# Nanobody design against the acyl carrier protein of *Nocardia tengchongensis*

Target sequence: MIAESVAAETVTRHLGAVLGIDPAAIDPGAALVALPGAESLRLMESLVRIEDELGVELIAQDEQLLMVRTVGDLVGLVVRTGAPA

Starting nanobody, numbered sequentially along the chain: QVQLVESGGGSVQAGGSLRLSCVASGDTFSLNILGWFRQAPGKEREGVAALNKYNGATYYADSVKGRFTVSLDNAKNTVYLQMNSLKPEDTALYYCAALAFVIRDNVLILGGRYWGQGTQVTVSA

Predicted complex (target, then binder):
Amino acid sequence: MIAESVAAETVTRHLGAVLGIDPAAIDPGAALVALPGAESLRLMESLVRIEDELGVELIAQDEQLLMVRTVGDLVGLVVRTGAPA
Amino acid sequence: QVQLVESGGGSVQAGGSLRLSCVASGDTFSLNILGWFRQAPGKEREGVAALNKYNGATYYADSVKGRFTVSLDNAKNTVYLQMNSLKPEDTALYYCAALAFVIRDNVLILGGRYWGQGTQVTVSA
């Protein structure tokens, strides 16, 4: 089980590191694609770093599509993916 | 039902070139992004280059821009990474990746992600 506070800290830290922005300045309500420096490779890399650190698989190999708008949505996905089924 | 097979890795001297290949097979229609990640020992896995196979858009890490080129041969379902002017810091295990990664109206749409086994690239000083 991944606590929301751990998920939020990890998400913002990797987004900040990859995008070159201050993690503390990242608003949970911000759209991921609107963050400064955001583009497909950087967002993909951020997600991969989050997965590697937390031991979760955010982008599953099945064909199920997931929709994520905001940083907070991504934090929620991390929490849900880290919970037992 | 998707397999990715990398080849082309090896050892070169700094300043040299290598071309990596990744053959994708299986049901790849929904996977719009083909790309390359790398991981050096003790470092985080990082994105290198990616290509959107439907619109041709390409993306590069700042550290490889001007030196690396990603391309696609649709007929062979093969994505390539041409690596020129190689540096010791490019030494890593290089993974091919395929996924659905779509940005539309401020929404990120994510789906199926597949990785190859990785091909080693070693660049000597």
């Amino acid at each position: 089980m991944i606590a929301e506070s751990v998920a939020a800290e990890t998400v913002t830290r990797h987004l900040g590191a990859v995008l070159g922005i201050d993690p503390a300045a990242i608003d949970p309500g911000a759209a991921l694609v609107a963050l400064p420096g955001a583009e497909s490779l950087r967002l993909m890399e951020s997600l991969v770093r989050i997965e590697d650190e937390l031991g979760v698989e955010l982008i599953a190999q099945d064909e199920q599509l997931l929709m994520v708008r905001t940083v907070g949505d991504l934090v929620g996905l991390v929490v849900r993916t880290g919970a037992p089924a | 039902q998707v397999q990715l097979v990398e080849s082309g890795g090896g050892s070169v001297q700094a300043g040299g070139s290598l071309r990596l290949s990744c053959v994708a097979s299986g049901d790849t229609f929904s996977l719009n992004i083909l790309g390359w990640f790398r991981q050096a020992p003790g470092k985080e896995r990082e994105g290198v280059a990616a290509l959107n196979k439907y619109n041709g858009a390409t993306y590069y890490a700042d550290s490889v821009k001007g030196r690396f080129t990603v391309s696609l041969d649709n007929a062979k379902n093969t994505v390539y990474l041409q690596m020129n002017s190689l540096k010791p810091e490019d030494t890593a295990l290089y993974y091919c990746a395929a996924l659905a990664f779509v940005i539309r109206d401020n929404v990120l749409i994510l789906g199926g992600r597949y990785w190859g086994q990785g091909t080693q690239v070693t660049v000597s000083a």

Nothing here has been measured: all structures and effects on binding are model predictions.

## 1. L108P

The predicted effect of L108P is strongly negative. In the parent sequence, this CDR3 leucine forms a backbone hydrogen bond with target V68, whereas the mutant cannot be placed reliably. Proline lacks an amide hydrogen and restricts the backbone, which probably disrupts the pairing.

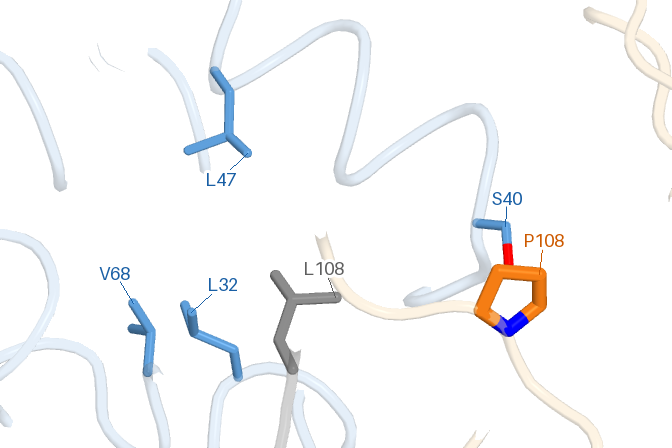
L108P laid onto the parent's pose, with the old side chain gray, the new one orange and target L32, S40, L47 and V68 blue. Dashes in these pictures mark polar contacts in a single prediction; the description keeps to bonds found in a majority of the models.

## 2. Y59G+I103V+G111L+Y114M

Together, Y59G+I103V+G111L+Y114M have a negative predicted effect. In CDR2, glycine gives up the tyrosine's packing on target S40 and L41. In CDR3, V103 still meets target V33 and L111 gains target E63 and L65, but M114 drops the hydrogen bond to the target's Q61 backbone. Binder L110 also leaves target L47. The losses seem to outweigh the gains.

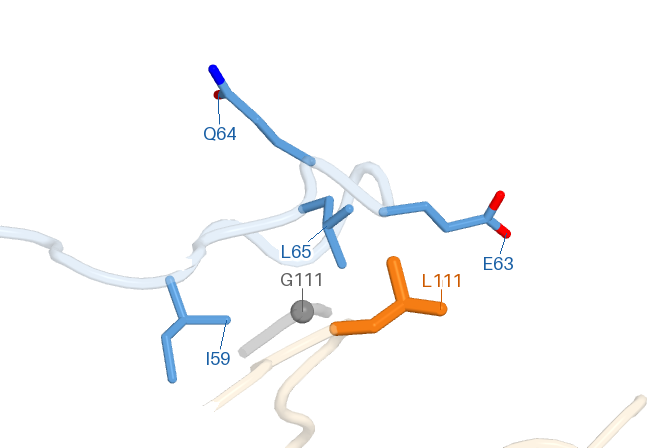
G111L with target I59, E63, Q64 and L65.

## 3. F101M

For F101M, the predicted effect is strongly positive. The CDR3 phenylalanine lies against target S40, L43 and M44, and methionine retains S40 and M44. Elsewhere, binder Y59 gains target E39 and binder V107 gains target R69. A flexible hydrophobic chain may fit this helix better than a rigid ring, letting other residues settle. This mutant becomes the parent sequence.

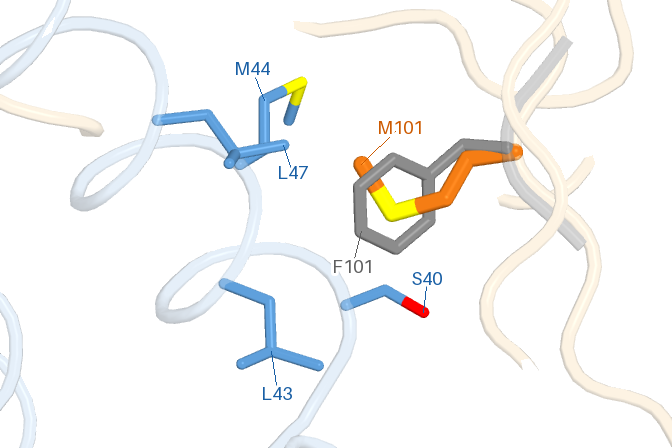
F101M with target S40, L43, M44 and L47.

## 4. L99N+D105E+I109V

The CDR3 mutant L99N+D105E+I109V has a strongly negative predicted effect. In the parent sequence, L99 rests on target M44, D105 makes a backbone-mediated hydrogen bond with target R69, and I109 touches target L65. No dependable complex emerges. Polar asparagine beside a methionine is a plausible cause, though it is not tested alone.

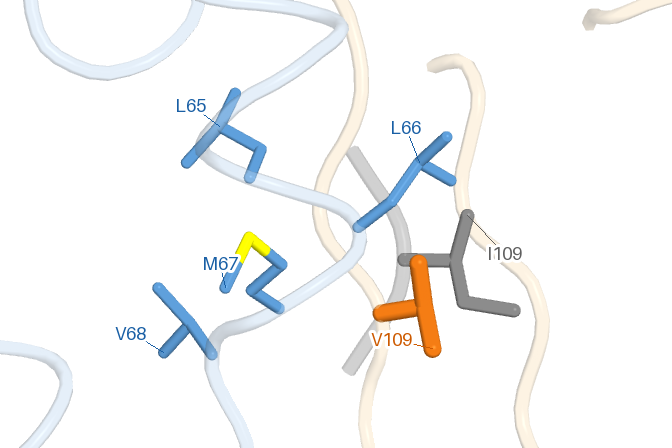
I109V with target L65, L66, M67 and V68.

## 5. I33M+Y59F+N106F+I109V

With I33M+Y59F+N106F+I109V, the predicted effect is neutral. M33 in CDR1 lets go of target M44 and only grazes S40, while F59 keeps the tyrosine's partners. F106 adds target A34 to A31 and V33, and V109 adds target M67 to L65. The extra hydrophobic contact brings no net benefit, so the parent sequence stays. Valine at 109 appears tolerable in this company.

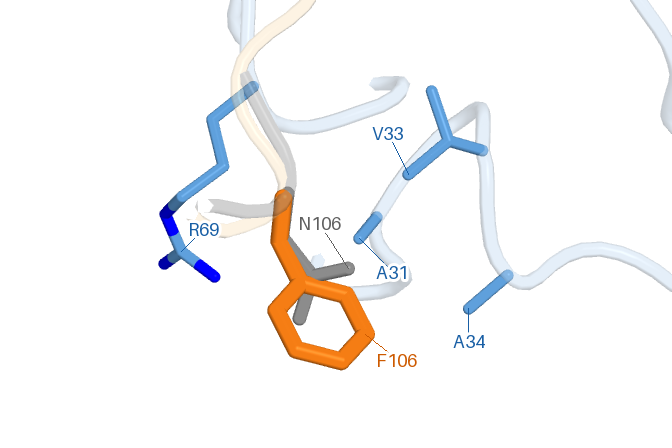
N106F with target A31, V33, A34 and R69.

## 6. A50W+D105M+N106Y+G111F

A strongly negative predicted effect follows from A50W+D105M+N106Y+G111F, and the binding mode becomes uncertain. In the parent sequence, A50 in CDR2 sits just within reach of target L41 and M44, and G111 skims target I59, A60 and L65. Large rings may crowd these spots, although the changes near target R69 (D105M) and A31 and V33 (N106Y) could also contribute.

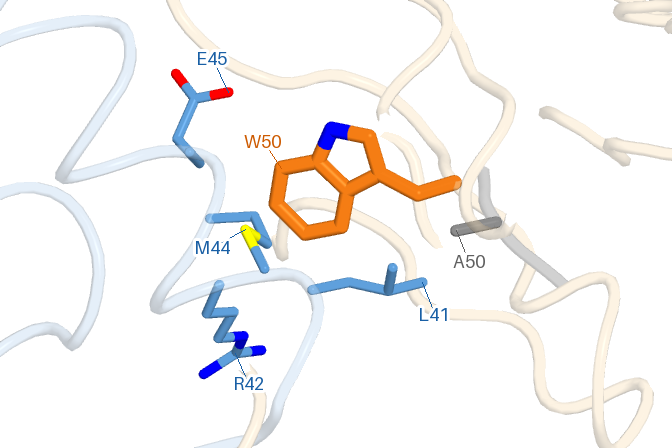
A50W with target L41, R42, M44 and E45.

## 7. Y59W+V107I+L108P

The predicted effect of Y59W+V107I+L108P is strongly negative, with no trustworthy pose. The first two replacements enlarge side chains lying against target E39 to L41 and against target M67 and R69, respectively. Proline again threatens the backbone bond to target V68. Since it is so damaging alone, little can be learned about the other two.

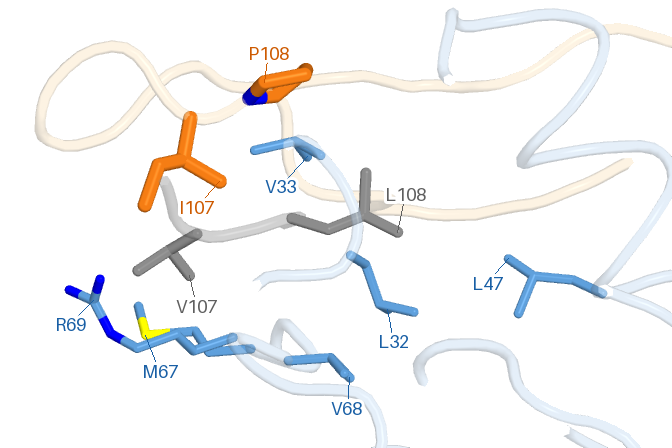
L108P and V107I laid onto the parent's pose, with target L32, V33, L47, M67, V68 and R69.

## 8. Y59K+L99K+N106G

For Y59K+L99K+N106G, the predicted effect is strongly negative, and the model finds no convincing complex. Lysines replace the ring covering target E39 to L41 and the leucine on target M44, while glycine removes the side chain beside target A31 and V33. The target is acidic overall, but charge probably cannot substitute for packing on these largely nonpolar patches.

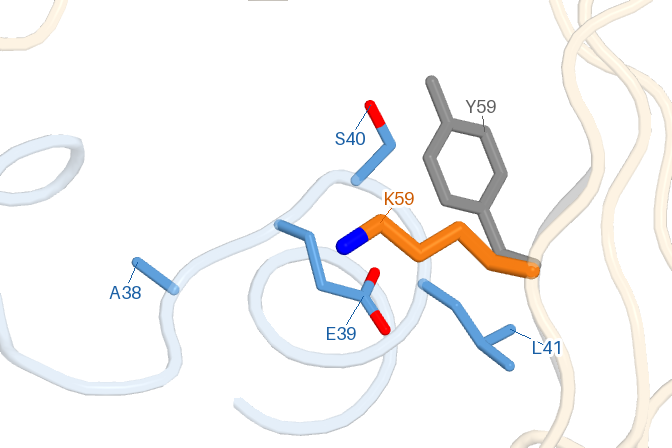
Y59K laid onto the parent's pose, with target A38, E39, S40 and L41.

## 9. Y59F

Y59F alone has a neutral predicted effect. Phenylalanine covers target E39, S40 and L41 just as tyrosine does, suggesting that the ring does the work and the hydroxyl is dispensable. The parent sequence keeps Y59.

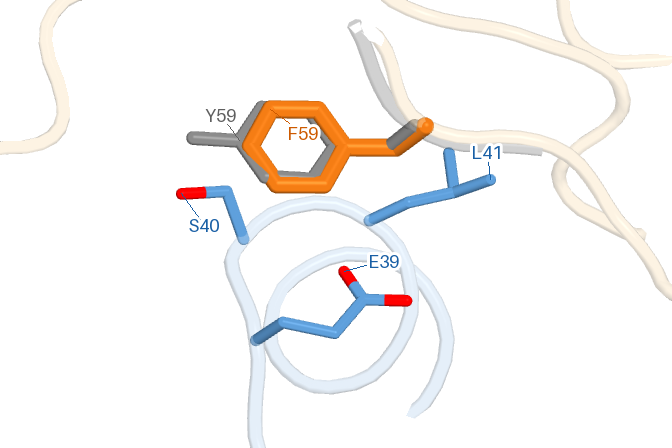
Y59F with target E39, S40 and L41.

## 10. I33V+I103L+I109R+G111T

Combining I33V+I103L+I109R+G111T gives a strongly negative predicted effect and no reliable placement. The first two are conservative changes at contacts with target M44 and V33. The others put a charge against target L65 and a branched residue in place of glycine near target A60. Both flank binder L110 and might disturb its backbone pairing, but neither is isolated.

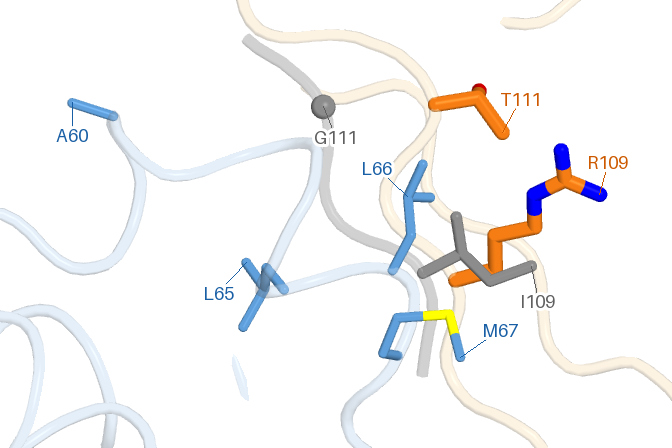
I109R and G111T with target A60, L65, L66 and M67.

## 11. L110N

The predicted effect of L110N is strongly negative. This CDR3 leucine presses against target L47 while its backbone hydrogen-bonds to target L66, and the mutant has no well-defined pose. Asparagine is similar in size and could make the same backbone bond, so the loss of hydrophobic character is the likely cause.

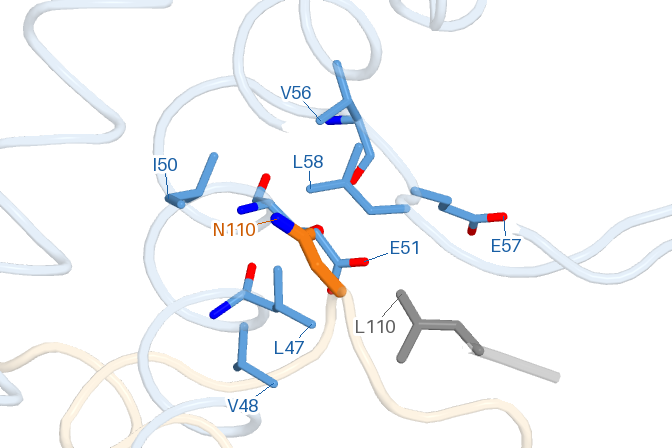
L110N laid onto the parent's pose, with target L47, V48, I50, E51, V56, E57 and L58.

## 12. L108Q+L110Q+G112E

In the mutant L108Q+L110Q+G112E, the predicted effect is strongly negative, and the complex is left unresolved. Glutamines replace the leucines that meet target V33 and L47, and glutamate replaces a glycine near target A60, beside an acidic loop. The result fits a need for nonpolar side chains on the paired CDR3 segment, though charge repulsion may contribute.

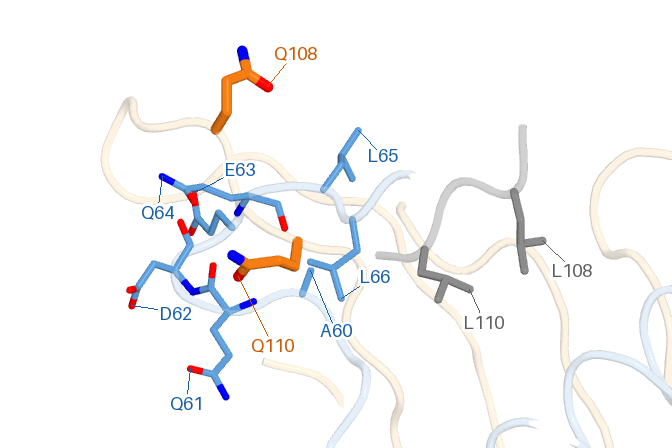
L108Q and L110Q laid onto the parent's pose, with target A60 through L66.

## 13. G112K

For G112K, the predicted effect is neutral. Glycine makes only glancing contact with target A60, and lysine merely brushes target E57 and I59, forming no salt bridge. The position seems to have room for a long side chain, but the parent sequence is unchanged.

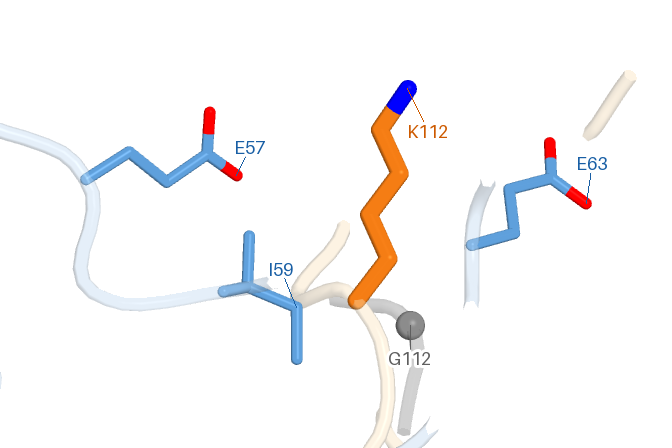
G112K with target E57, I59 and E63.

## 14. I33E+L108W+G111S

I33E+L108W+G111S has a strongly negative predicted effect. The nanobody shifts, and W108 still touches target V33 but loses the backbone bond to V68. E33 brings a charge against the target's hydrophobic L41 and M44, and S111 finds no lasting partner. Binder E44 also leaves target R49. Tryptophan may be too large to preserve the pairing, though the other replacements could share the blame.

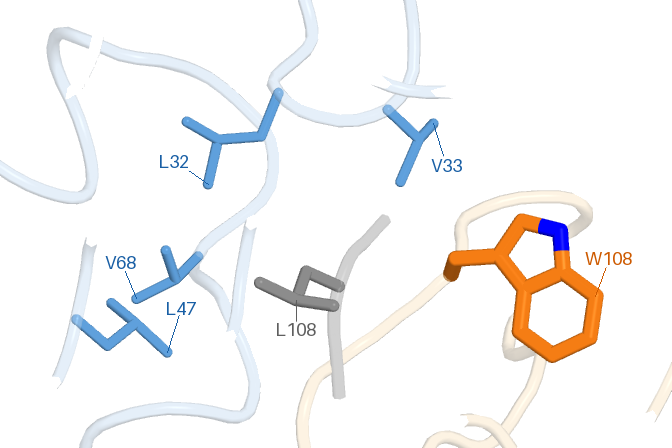
L108W with target L32, V33, L47 and V68.

## 15. L99W+A100K+V107Q+G112K

The predicted effect of L99W+A100K+V107Q+G112K, all in CDR3, is positive. W99 keeps the contact with target M44, K100 reaches target L65 where alanine had no steady partner, and Q107 holds target R69 while releasing M67. K112 now lies against target Q61 and forms a salt bridge with target D62. Binder M101 and L108 also gain target L43.

Since G112K alone is neutral, the gain appears to need at least one of the other replacements. All four enter the parent sequence.

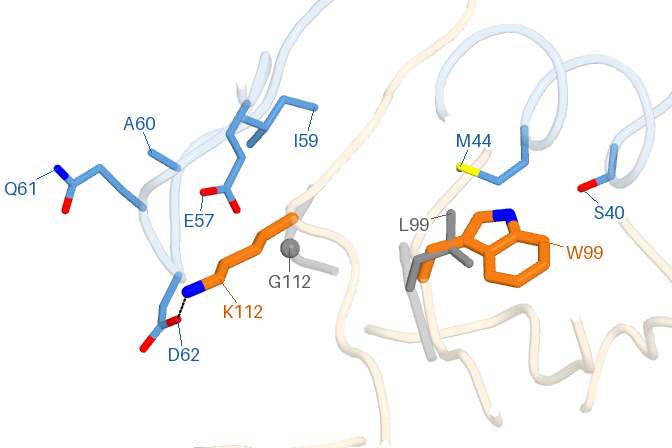
G112K and L99W with target S40, M44, E57, I59, A60, Q61 and D62.

## 16. I103F+L108I+L110I+K112D

With I103F+L108I+L110I+K112D, the predicted effect is neutral. F103 extends from target V33 to E39 and L43. Both isoleucines preserve the backbone bonds to target V68 and L66 and most of the packing, although I108 loses target L43. D112 gives up the salt bridge with target D62. Either that bridge matters little or the other changes compensate. None of these replacements is kept.

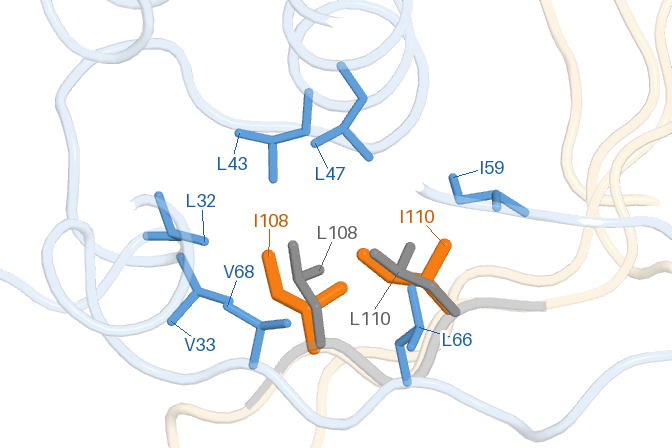
L108I and L110I with target L32, V33, L43, L47, I59, L66 and V68.

## 17. M101I+Q107L+L110N

The mutant M101I+Q107L+L110N shows a strongly negative predicted effect. I101 loses methionine's hold on target S40, L43 and M44. N110 keeps target I59 but loses L47 and the backbone bond to L66. L107 spreads over target M67 to R69, evidently without making up the difference. The earlier result for L110N alone makes it a likely contributor.

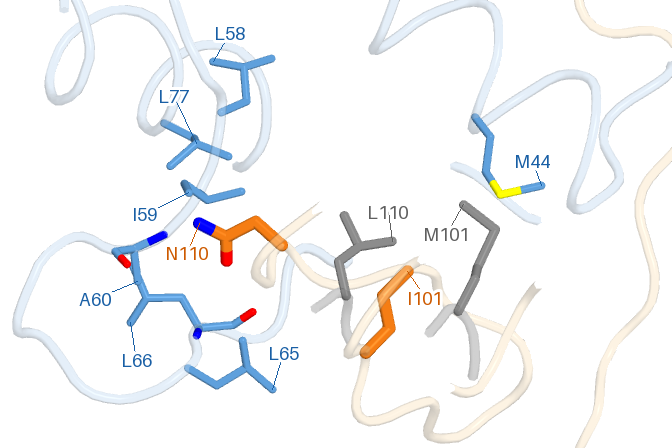
L110N and M101I with target M44, L58, I59, A60, L65, L66 and L77.

## 18. I33L+R104E+R113T

For I33L+R104E+R113T, the predicted effect is positive. L33 in CDR1 packs against target S40, which isoleucine only grazes, and binder Q107 picks up target M67. In CDR3, position 104 has no steady target contact before or after, while T113 stays on target M44 but gives up arginine's salt bridge with E51. Closer packing may help, but the contacts do not fully explain the gain. All three replacements join the parent sequence.

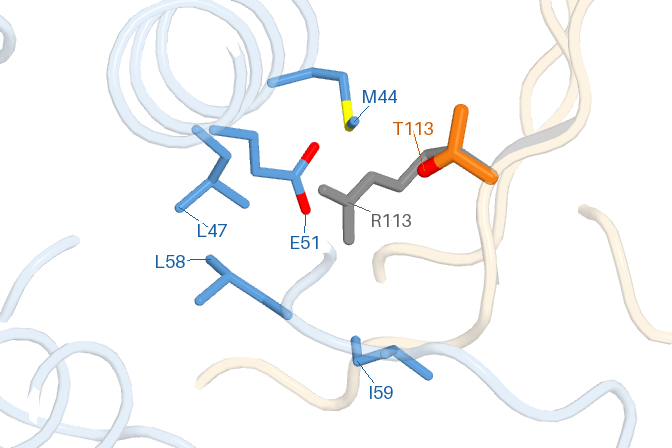
R113T with target M44, L47, E51, L58 and I59.

## 19. L108F

L108F has a negative predicted effect. Phenylalanine keeps the leucine's contacts with target L32, V33 and L43 and its backbone bond to V68. Binder I109 gains target L65, but binder L110 loses target L47. The larger ring may nudge the segment enough to unseat L110, so leucine stays.

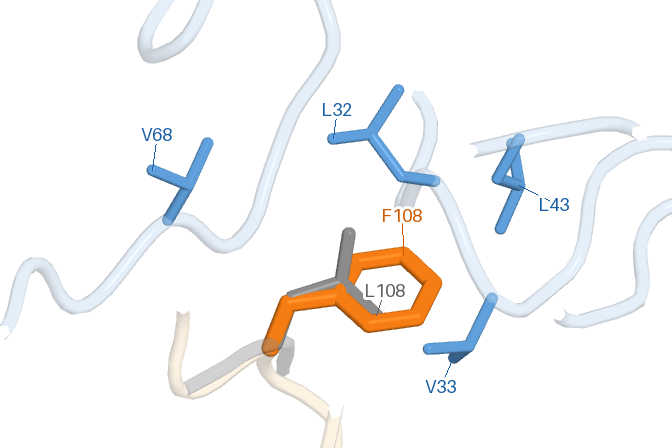
L108F with target L32, V33, L43 and V68.

## What the predictions favor

The best design is mutant 18, which carries I33L+L99W+A100K+M101's parent replacement F101M+R104E+V107Q+G112K+R113T. Its modelled interface is confident, and its predicted effect relative to the start is strongly positive.

Final sequence: QVQLVESGGGSVQAGGSLRLSCVASGDTFSLNLLGWFRQAPGKEREGVAALNKYNGATYYADSVKGRFTVSLDNAKNTVYLQMNSLKPEDTALYYCAAWKMVIEDNQLILGKTYWGQGTQVTVSA

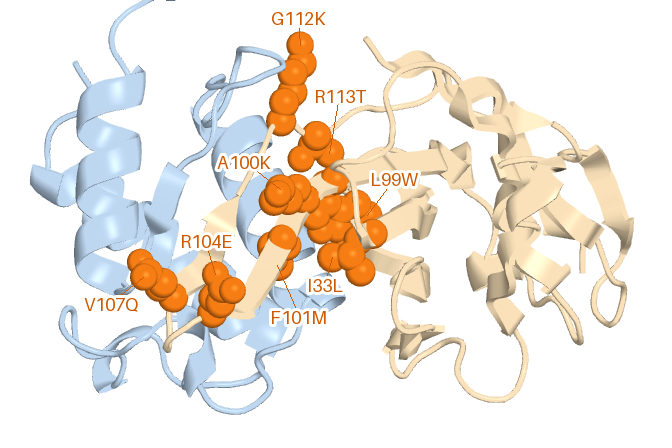
The final complex, with the target pale blue, the binder pale orange and side chains that differ from the start as orange spheres.

The predictions favor a CDR3 that pairs its backbone with the target's strand, binder 108 with V68 and binder 110 with L66. Both positions suit medium aliphatic side chains, leucine or apparently isoleucine, facing target L32, V33 and L43 from 108 and target L47 and I59 from 110.

The target helix around S40 to M44 favors hydrophobic cover: methionine at binder 101, leucine or tryptophan at 99, and tyrosine or phenylalanine at 59. The framework, never varied here, adds packing through F37 and W115, with salt bridges from binder R45 to target D52 and binder D62 to target R42. Charge at the CDR3 edge seems negotiable, as positions 112 and 113 show.

The clearest things to avoid are proline or phenylalanine at binder 108 and asparagine at 110. Polar residues at 99, glycine or lysine at 59, and large side chains at 50 or 111 also look unfavorable, but that evidence comes only from combined replacements.